# Notebook: a two-helix minibinder on a DUF423 domain protein from Ochrophyta

The surface covered by the binder is mostly greasy, built from helices that carry aliphatic side chains, a few aromatics, and many small residues that leave shallow hollows between them. A basic patch lies along one edge. The target is a DUF423 domain-containing protein from Ochrophyta, and the binder is a minibinder of 64 residues whose two helices lie against that surface. Every structure and every outcome below was computed, not measured, so whether any of these designs really binds is unknown.

Target sequence: MVWHVVAALSGASGVGLGAIGAHRLKNKTEKEKNDWNTATRYQLIHSLALAVLPAYQRSNARTAAGVLFTSGIILFSGSIYTYILTDNIKMSGAAPLGGMAFIAGWLSLALLKR

Starting design: NKKEEEKEKEELKQDIKNFSKVYKIQAKIVKKLKKKDPNSVETKFAESLLKINKILLKELKKQL

In silico complex, binder last:
């Protein structure tokens, strides 16, 4: 399992999305700009969480944390980026599920062993 | 005012150029991941992220 590769891709993308998004998305509302910043913050935090997973012993809980964090990034941050970029609020419908995936991933992390 | 607008446009072009480089590197990595295991979690994640980044590039180019 290559959680550090997922972390690298997500982390680099998150920096780019954060640096460009709020300043360069003209015609977006203040709410959309705030949502974009939240999405990049959560993407970067959970990219870091993914980067540290290989430091723990292999286990079902470690795999669950990795899957939940990656799913959370796509469902939460990805759906927010998509709804803003496409002007289609329906694209944000998965964001609450992504937030729950993040929560479950952090709880799974508590079960890991070095 | 016209000078400020040209400065912002040049900064936008530079941002597009920089992000395009990141996008191209990510696309190469996605291609390798798909060859190795097209159904893995890392491949599906990388594909989804690449799609989002492509949409951002299109939006930035509209602002030129």
């Amino acid at each position: 399992m290559v959680w550090h590769v997922v972390a690298a891709l997500s982390g680099a993308s998150g920096v780019g999305l954060g640096a460009i998004g709020a300043h360069r998305l003209k015609n977006k509302t203040e709410k959309e700009k705030n949502d974009w910043n939240t999405a990049t913050r959560y993407q970067l935090i959970h990219s870091l969480a993914l980067a540290v997973l290989p430091a723990y012993q292999r286990s079902n809980a470690r795999t669950a944390a990795g899957v939940l964090f990656t799913s959370g990034i796509i469902l939460f941050s990805g759906s927010i980026y998509t709804y803003i970029l496409t002007d289609n609020i329906k694209m944000s419908g998965a964001a609450p599920l992504g937030g729950m995936a993040f929560i479950a991933g952090w709880l799974s992390l508590a079960l890991l062993k070095r | 005012n016209k000078k400020e607008e040209e400065k912002e446009k040049e900064e936008l072009k530079q941002d597009i150029k920089n992000f395009s480089k990141v996008y191209k590197i990510q696309a190469k990595i996605v291609k390798k991941l798909k060859k190795k295991d097209p159904n893995s979690v890392e491949t599906k994640f990388a594909e989804s992220l690449l799609k989002i980044n492509k949409i951002l590039l299109k939006e930035l180019k509209k602002q030129l």

On the target, the greasy part of the site included W3, V6, L9, L17, I20, V67, I74, Y81 and L85, with S10, S13, G16 and G78 among the small residues. R24 and K26 supplied the positive charge. In the starting model, helix 1 of the binder placed D15 in a salt bridge with R24, F19 on G16 and I20, and Q26 in a hydrogen bond to the backbone of L9. Helix 2 laid V41, F45, L49, I52, L56 and L60 along the greasy strip. This design was the first reference.

1. Trial 1 made one change. On the matter of E11L, predicted binding was essentially unaffected, and the reference stayed as it was. In helix 1 of the reference, E11 only grazed the target's R24, and the leucine did the same. Binder residue E8 gained a salt bridge with R24. With so little contact at position 11 to begin with, there was probably little to lose there.

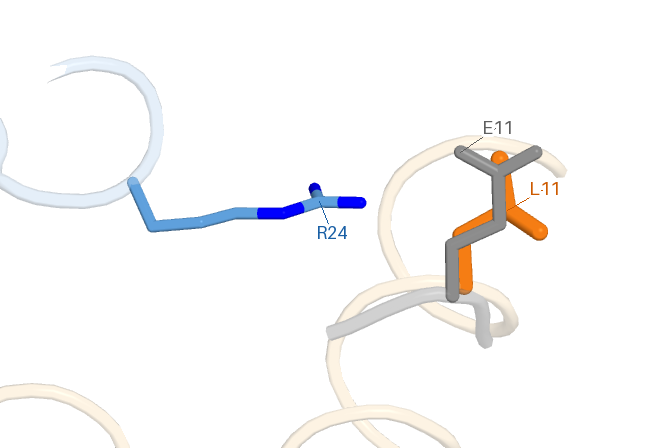
Close-up of E11L beside the target's R24, with the old side chain in gray, the new one in orange and the target in blue. Dashes in these pictures mark polar contacts in a single prediction; the text counts only contacts that most of the models share.

2. Trial 2 made three changes. Grafting D15Q + Q26L + I52L onto the reference was predicted to loosen its grip on the target, so the reference was kept. D15 had held a salt bridge with R24, Q26 a hydrogen bond to the backbone of L9, and I52, in helix 2, had lain on G78 and Y81. The model of the variant did not settle well enough to show new contacts. A likely reason is that neutral glutamine cannot replace the charge of D15, nor leucine the hydrogen bond of Q26, but the three changes were not separated.

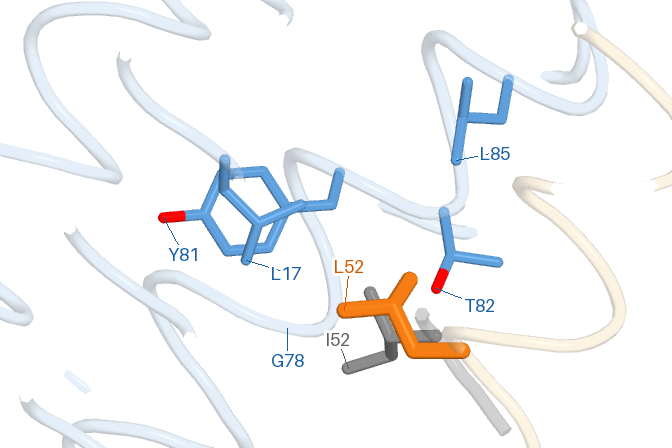
Close-up of I52L with target residues L17, G78, Y81, T82 and L85.

3. Trial 3 changed position 52 alone. With I52T introduced, the model showed much tighter binding, and this design became the new reference. The isoleucine had packed against G78 and Y81, whereas the threonine only brushed I74 and G78. The binder also shifted on the target: L12 reached L25, and F19 came to rest on S13 and L17, while I29 let go of L9 and F45 let go of V6 and S10. The smaller, more polar side chain may have allowed a better overall fit, since its own contacts were fewer and do not explain the gain.

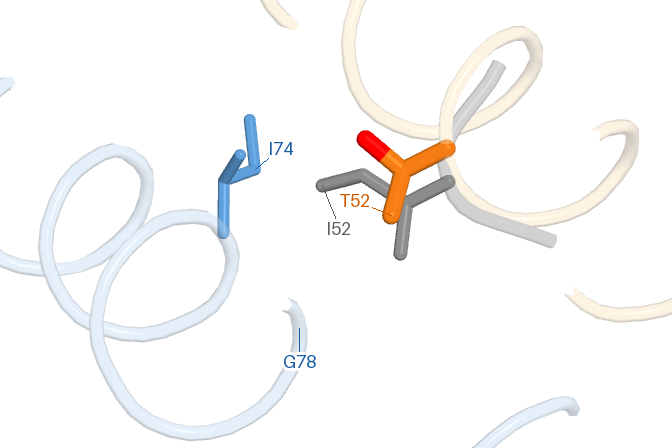
Close-up of I52T with target residues I74 and G78, the old binder laid onto the new pose.

4. Trial 4 made three changes. Carrying V22I + L56I + E59L, the binder was expected to attach to the target less firmly than the reference, which was retained. The contacts looked fuller in places: I22 packed on A12, I56 touched L17 as well as Y81, and L59 added T82 to the L85 and T86 that E59 had already covered. Against that, L12 and Q63 both lost their hold on the target's L25. These contacts do not clearly account for the result, and no single change can be blamed.

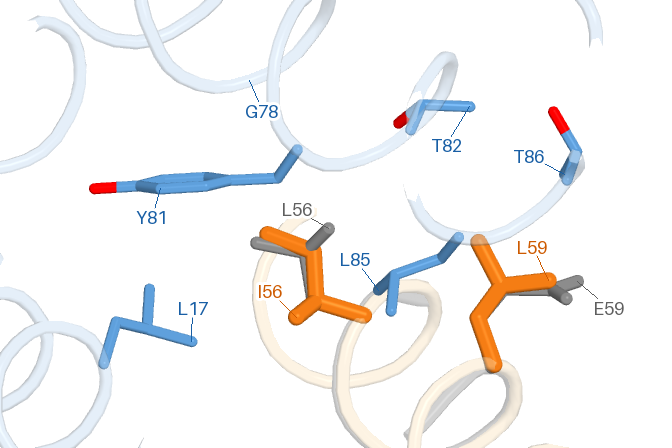
Close-up of L56I and E59L with target residues L17, G78, Y81, T82, L85 and T86.

5. Trial 5 made three changes. The likely effect of V30T + E42Q + L60Q was much weaker predicted binding, and the reference was not replaced. In helix 1, V30 had packed on L9. In helix 2, E42 had lain against V2 and W3, and L60 against I20 and L85. No reliable arrangement emerged for the new side chains. Two of the changes put polar groups where aliphatic ones had met greasy target residues, a probable cost, though the trial cannot divide the loss among the three.

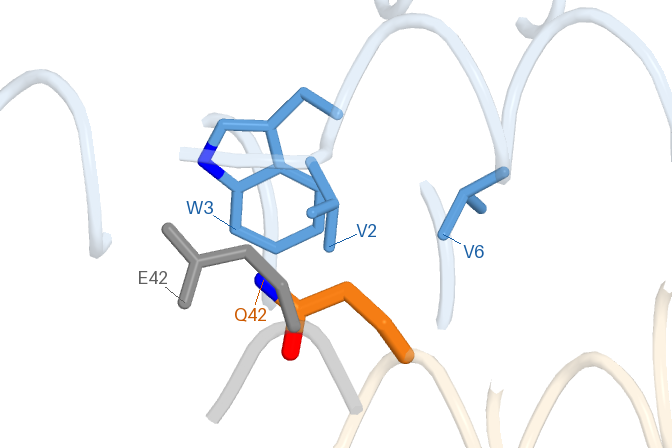
Close-up of E42Q with target residues V2, W3 and V6.

6. Trial 6 made three changes. On the matter of E11M + I29M + E42Q, predicted binding suffered badly, and the reference stood. By now E11 formed a salt bridge with R24, unlike in the starting model, and M11 merely skimmed H23 instead. M29 packed on L9 more fully than I29 had, and Q42 kept V2 and W3 while adding V6. The pose moved, with L12 losing L25 and D15 losing its packing on I20. Loss of the charge pairing at position 11 is a plausible contributor, but not an isolated one.

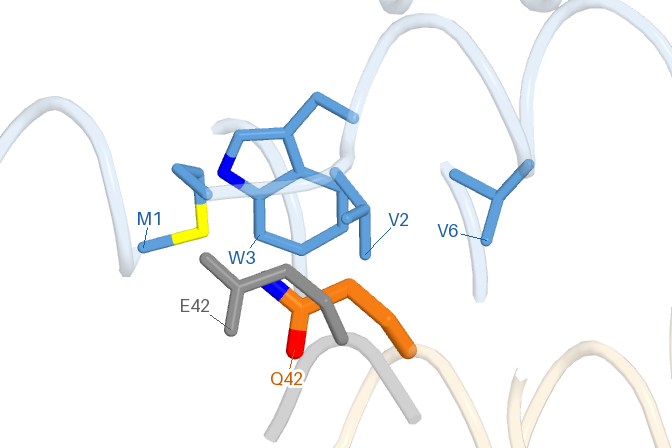
Close-up of E42Q with target residues M1, V2, W3 and V6.

7. Trial 7 made three changes, all in helix 2. Grafting E42P + F45L + L60Q onto the reference was predicted to loosen its grip on the target severely, and the reference was left in place. E42 had rested on V2 and W3, F45 on V67, T70 and S71, and L60 on I20 and L85. The altered side chains could not be placed with confidence. The polar amide of Q60 was probably a poor match for I20 and L85, but the other two changes may have mattered as much.

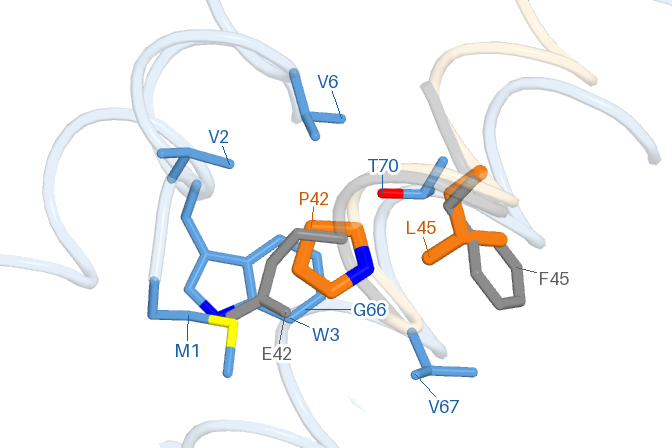
Close-up of E42P and F45L with target residues M1, V2, W3, V6, G66, V67 and T70.

8. Trial 8 made three changes. With E42F + S48I + N53Q introduced, the model showed looser binding, so the reference did not change. F42 spread over V2, W3, V6, G66, V67 and T70, far more than E42 had touched. I48 packed on I74, which S48 had only grazed, and Q53 packed on S13. The binder shifted, however, and L12 lost L25, D15 lost I20 and F19 lost S13. The added bulk may have pushed the helices out of their earlier seat, so that local contact was gained at the expense of the whole.

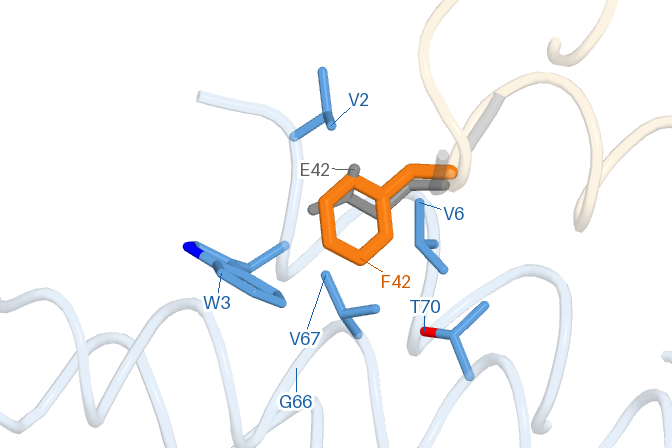
Close-up of E42F with target residues V2, W3, V6, G66, V67 and T70, the old binder laid onto the new pose.

9. Trial 9 made three changes. Carrying F19M + S48F + L56N, the binder was expected to attach to the target far less firmly, and the reference was kept. F19 had packed on S13, G16 and L17, S48 had sat lightly by I74, and L56 had rested on Y81. The variant's own contacts could not be read from its model. Asparagine at 56 replaced a greasy side chain with a polar one beside an aromatic ring, which probably did not help, but the share of each change is unknown.

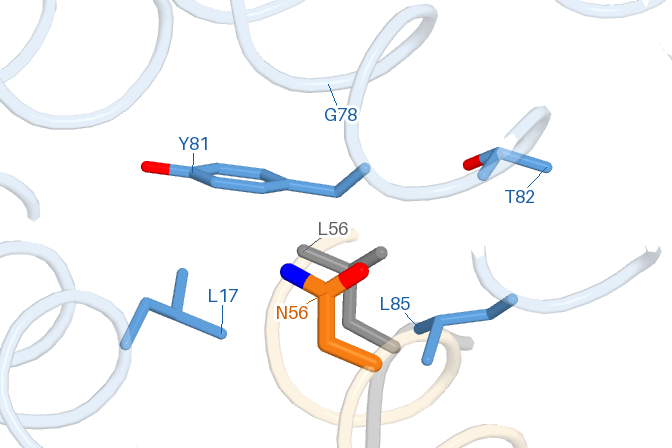
Close-up of L56N with target residues L17, G78, Y81, T82 and L85, the variant laid onto the earlier design's pose.

10. Trial 10 made three conservative-looking changes. The likely effect of D15E + V30A + L60I was much weaker predicted binding, and the reference remained. D15 had paired with R24 and packed on I20, V30 had packed on L9, and L60 had covered I20 and L85. The modelled variant gave no dependable contacts at these positions. Glutamate keeps the charge but is longer, and alanine offers less surface to L9, so a poorer fit is a reasonable guess, not a demonstrated cause.

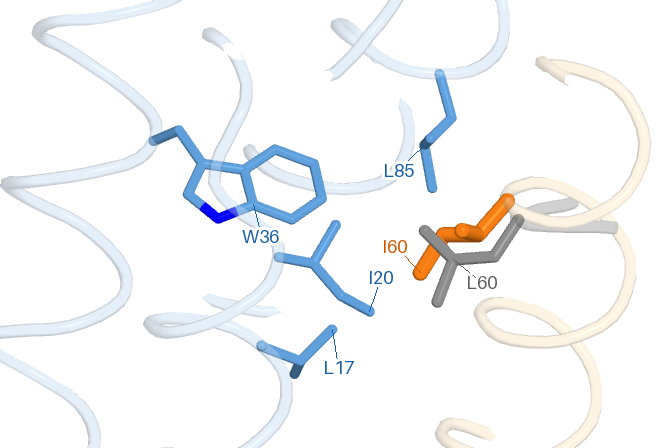
Close-up of L60I with target residues L17, I20, W36 and L85.

11. Trial 11 made three changes. On the matter of D15L + I29D + E42F, predicted binding suffered heavily, and the reference held. Leucine at 15 removed the negative charge that had faced R24. Aspartate at 29 brought a charge to a spot where isoleucine had lightly touched V5 and L9. E42 had packed on V2 and W3, and what F42 did there was unclear because the pose was unreliable. Charge removed from a basic neighbor and added beside greasy ones is the likeliest reading, with the part played by F42 left open.

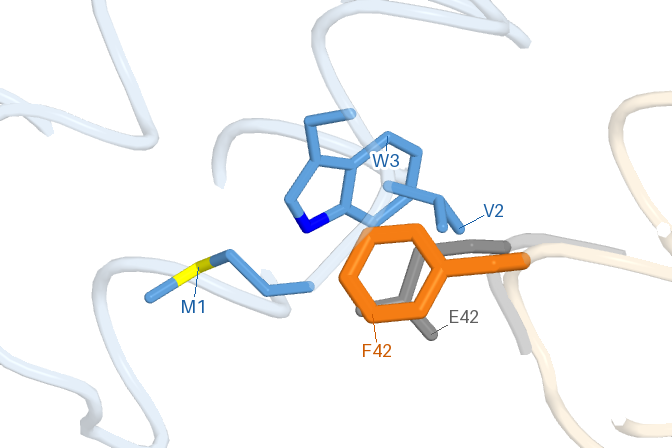
Close-up of E42F with target residues M1, V2 and W3, the variant laid onto the earlier design's pose.

12. Trial 12 made three changes. Grafting K21I + Q26D + E59K onto the reference was predicted to loosen its grip on the target greatly, and the reference was unchanged. K21 had made no lasting contact with the target. Q26 had packed on L9 and hydrogen-bonded to its backbone, and E59 had packed on L85 and T86. None of the replacements settled into a trustworthy position. Aspartate is shorter than glutamine and charged, so it probably served L9 less well, although E59K reversed a charge in the same trial.

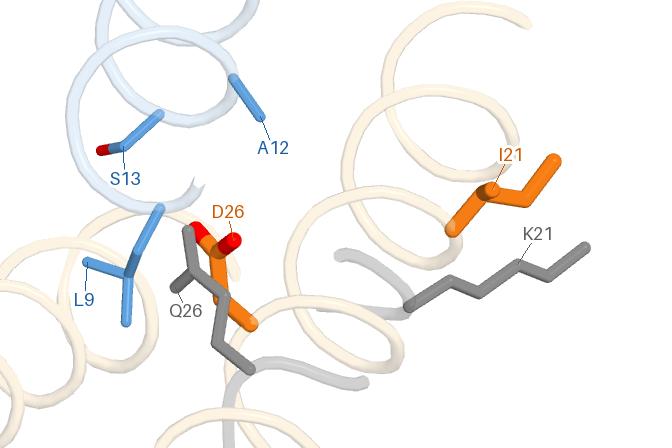
Close-up of K21I and Q26D with target residues L9, A12 and S13.

13. Trial 13 made three changes. With E11N + T52I + N53D introduced, the model showed much looser binding, and the reference was retained. E11 had held its salt bridge with R24, T52 had lightly met I74 and G78, and N53 had just reached L9 and S13. The contacts of the new side chains were too uncertain to describe. Neutral asparagine cannot make the salt bridge of E11, which may explain part of the loss. The return of isoleucine at 52 fits the result of trial 3 but was not tested alone here.

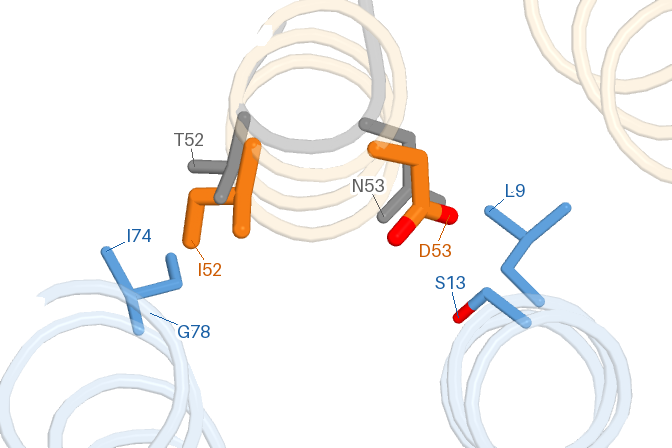
Close-up of T52I and N53D with target residues L9, S13, I74 and G78, the variant laid onto the earlier design's pose.

14. Trial 14 made three changes. Carrying K9R + F45M + S48A, the binder was expected to attach to the target more firmly, and this design became the new reference. Position 9 made no steady contact before or after. F45 had packed on V67, T70 and S71, and M45 gave up S71 but gained W3. A48 grazed I74 just as S48 had. Elsewhere I29 regained L9, V22 packed on A12 and V41 reached T63, while V30 lost L9. Flexible, greasy methionine probably suits this uneven patch, though the gain belongs to the three changes together.

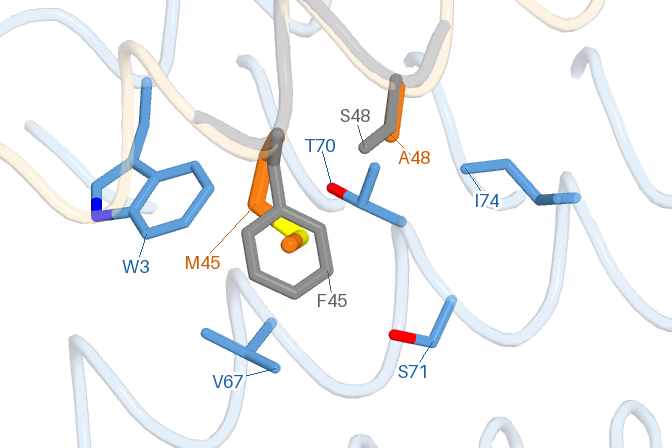
Close-up of F45M and S48A with target residues W3, V67, T70, S71 and I74.

15. Trial 15 made one change. The likely effect of V22I was neither stronger nor weaker predicted binding, and the reference was not updated. In helix 1, V22 packed on A12, and so did the isoleucine. Both side chains are aliphatic and differ by a single carbon, which probably made them interchangeable here.

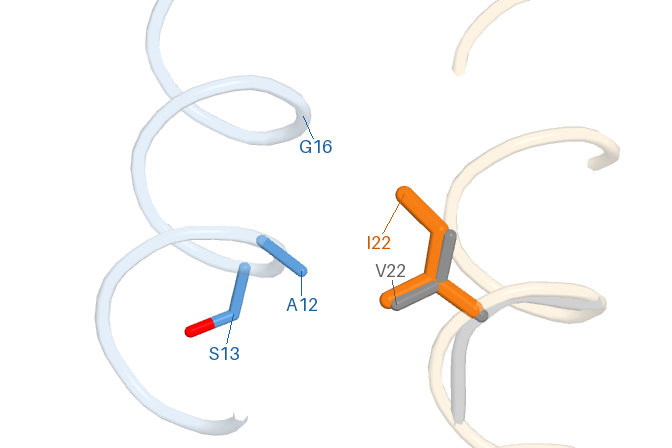
Close-up of V22I with target residues A12, S13 and G16.

16. Trial 16 made three changes. On the matter of V22I + K24E + L49I, predicted binding improved, and the design became the new reference. I22 again packed on A12, and position 24 had no steady contact with either residue. L49 had packed on S10, T70 and I74, and I49 kept all three and added L9. M45 also gained V6, while D15 lost its packing on I20. Since V22I alone had changed nothing in trial 15, the gain probably came from K24E, L49I or some combination. The added contact at 49 is suggestive only.

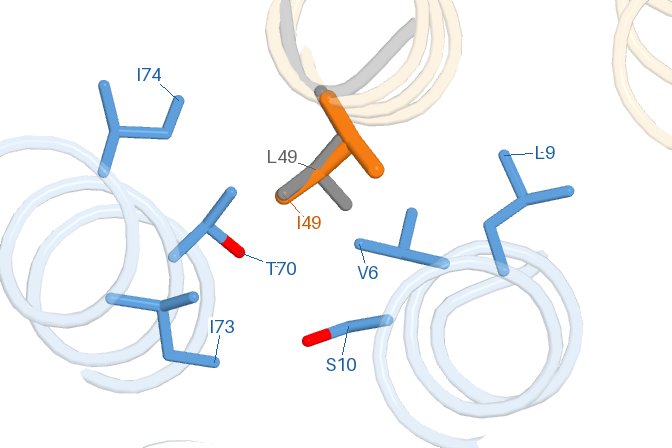
Close-up of L49I with target residues V6, L9, S10, T70, I73 and I74.

17. Trial 17 made three changes, all in helix 2. Grafting M45K + A46W + E59L onto the reference was predicted to loosen its grip on the target drastically, and the reference stayed. K45 still lay against W3, V67 and T70 but lost V6. W46 packed on V2, V5, V6 and L9, where A46 had barely reached, and L59 added T82 to L85 and T86. I29 lost L9. A positive charge on a greasy patch was probably costly, and a large tryptophan in place of alanine may have been too, despite the extra contacts.

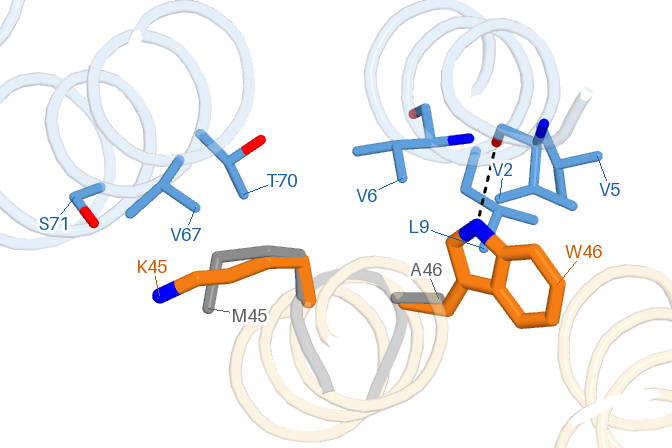
Close-up of M45K and A46W with target residues V2, V5, V6, L9, V67, T70 and S71.

18. Trial 18 made one change. With L56F introduced, the model showed looser binding, and the reference was kept. L56 had packed on L17 and Y81, and F56 held both while adding G78 and L85. Farther off, E11 exchanged its salt bridge with R24 for one with K26, and L12 lost L25. The larger aromatic ring was probably too bulky for this spot, so that its added contacts came with a disturbance at the basic edge.

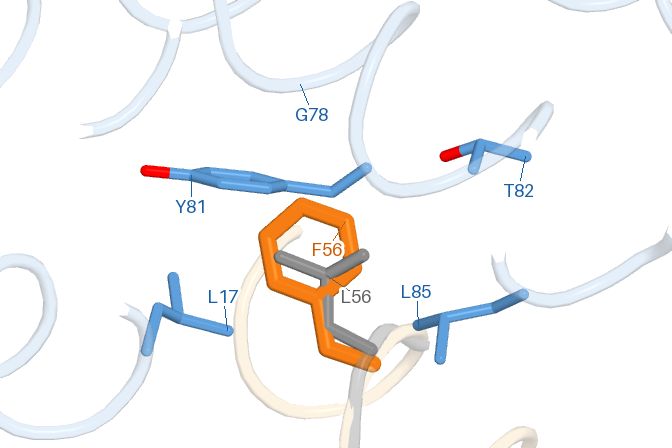
Close-up of L56F with target residues L17, G78, Y81, T82 and L85.

19. Trial 19 made one change. Carrying V41A, the binder was expected to attach to the target with about equal firmness, and the reference did not move. V41 had packed on W3 and T63, and the smaller alanine kept W3 but lost T63. D15 regained I20, while M45 lost V6 and I49 lost I74. The contact with T63 probably contributed little.

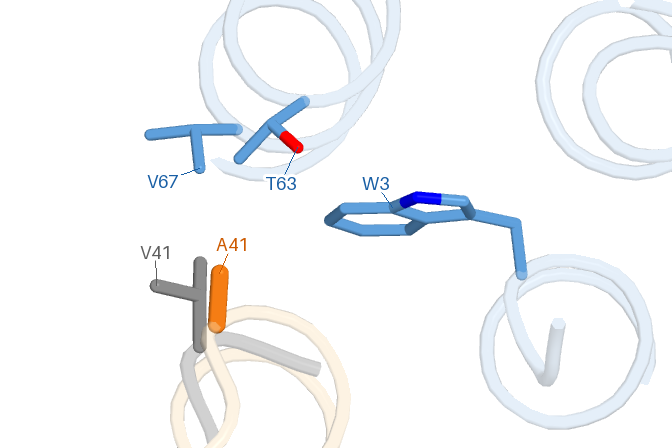
Close-up of V41A with target residues W3, T63 and V67.

The best design overall was the one from trial 16, predicted to bind far better than the start. It carried K9R, V22I, K24E, F45M, S48A, L49I and I52T.

Final design: NKKEEEKEREELKQDIKNFSKIYEIQAKIVKKLKKKDPNSVETKMAEAILKTNKILLKELKKQL

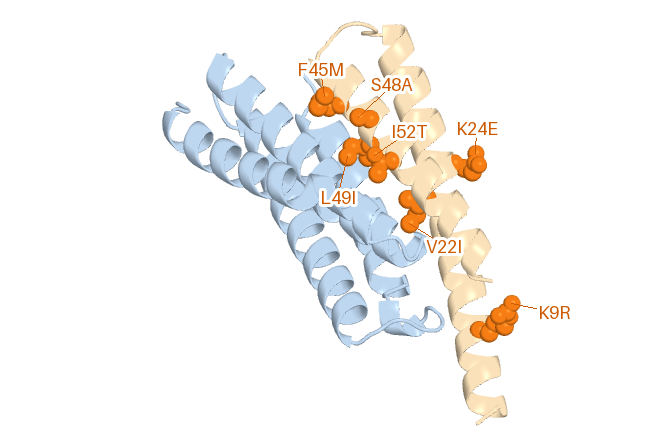
The whole final complex, with the target in pale blue, the binder in pale orange and the side chains that differ from the start shown as orange spheres.

What this target wants from a binder, as far as the predictions go, is a greasy, closely fitted face with acids at the basic edge. The clearest single lesson is position 52, where small, polar threonine was strongly favored over isoleucine beside I74 and G78. Position 56 favored leucine on L17 and Y81, since phenylalanine alone weakened the predicted binding.

At the basic edge, the predictions favored acids at 11 and 15 facing R24. Every replacement of D15, even by glutamate, came in a losing combination. E11 mattered less clearly, because leucine was harmless in the starting design, where the glutamate hardly touched R24. Q26, with its hydrogen bond to the backbone of L9, also appeared only in losing sets when changed.

Along the greasy strip, methionine at 45 and isoleucine at 49 came with gains, though always beside other changes. Leucine at 60, on I20 and L85, was never replaced without a large predicted loss, again in company. Positions 22 and 41 were tolerant: valine or isoleucine served at 22, and valine or alanine at 41.

The predictions advise against putting charge or polar groups on the greasy strip, and against adding bulk merely to touch more of the target. Several variants gained contacts and were still predicted to bind less well, so overall fit seems to count for more than the number of neighbors.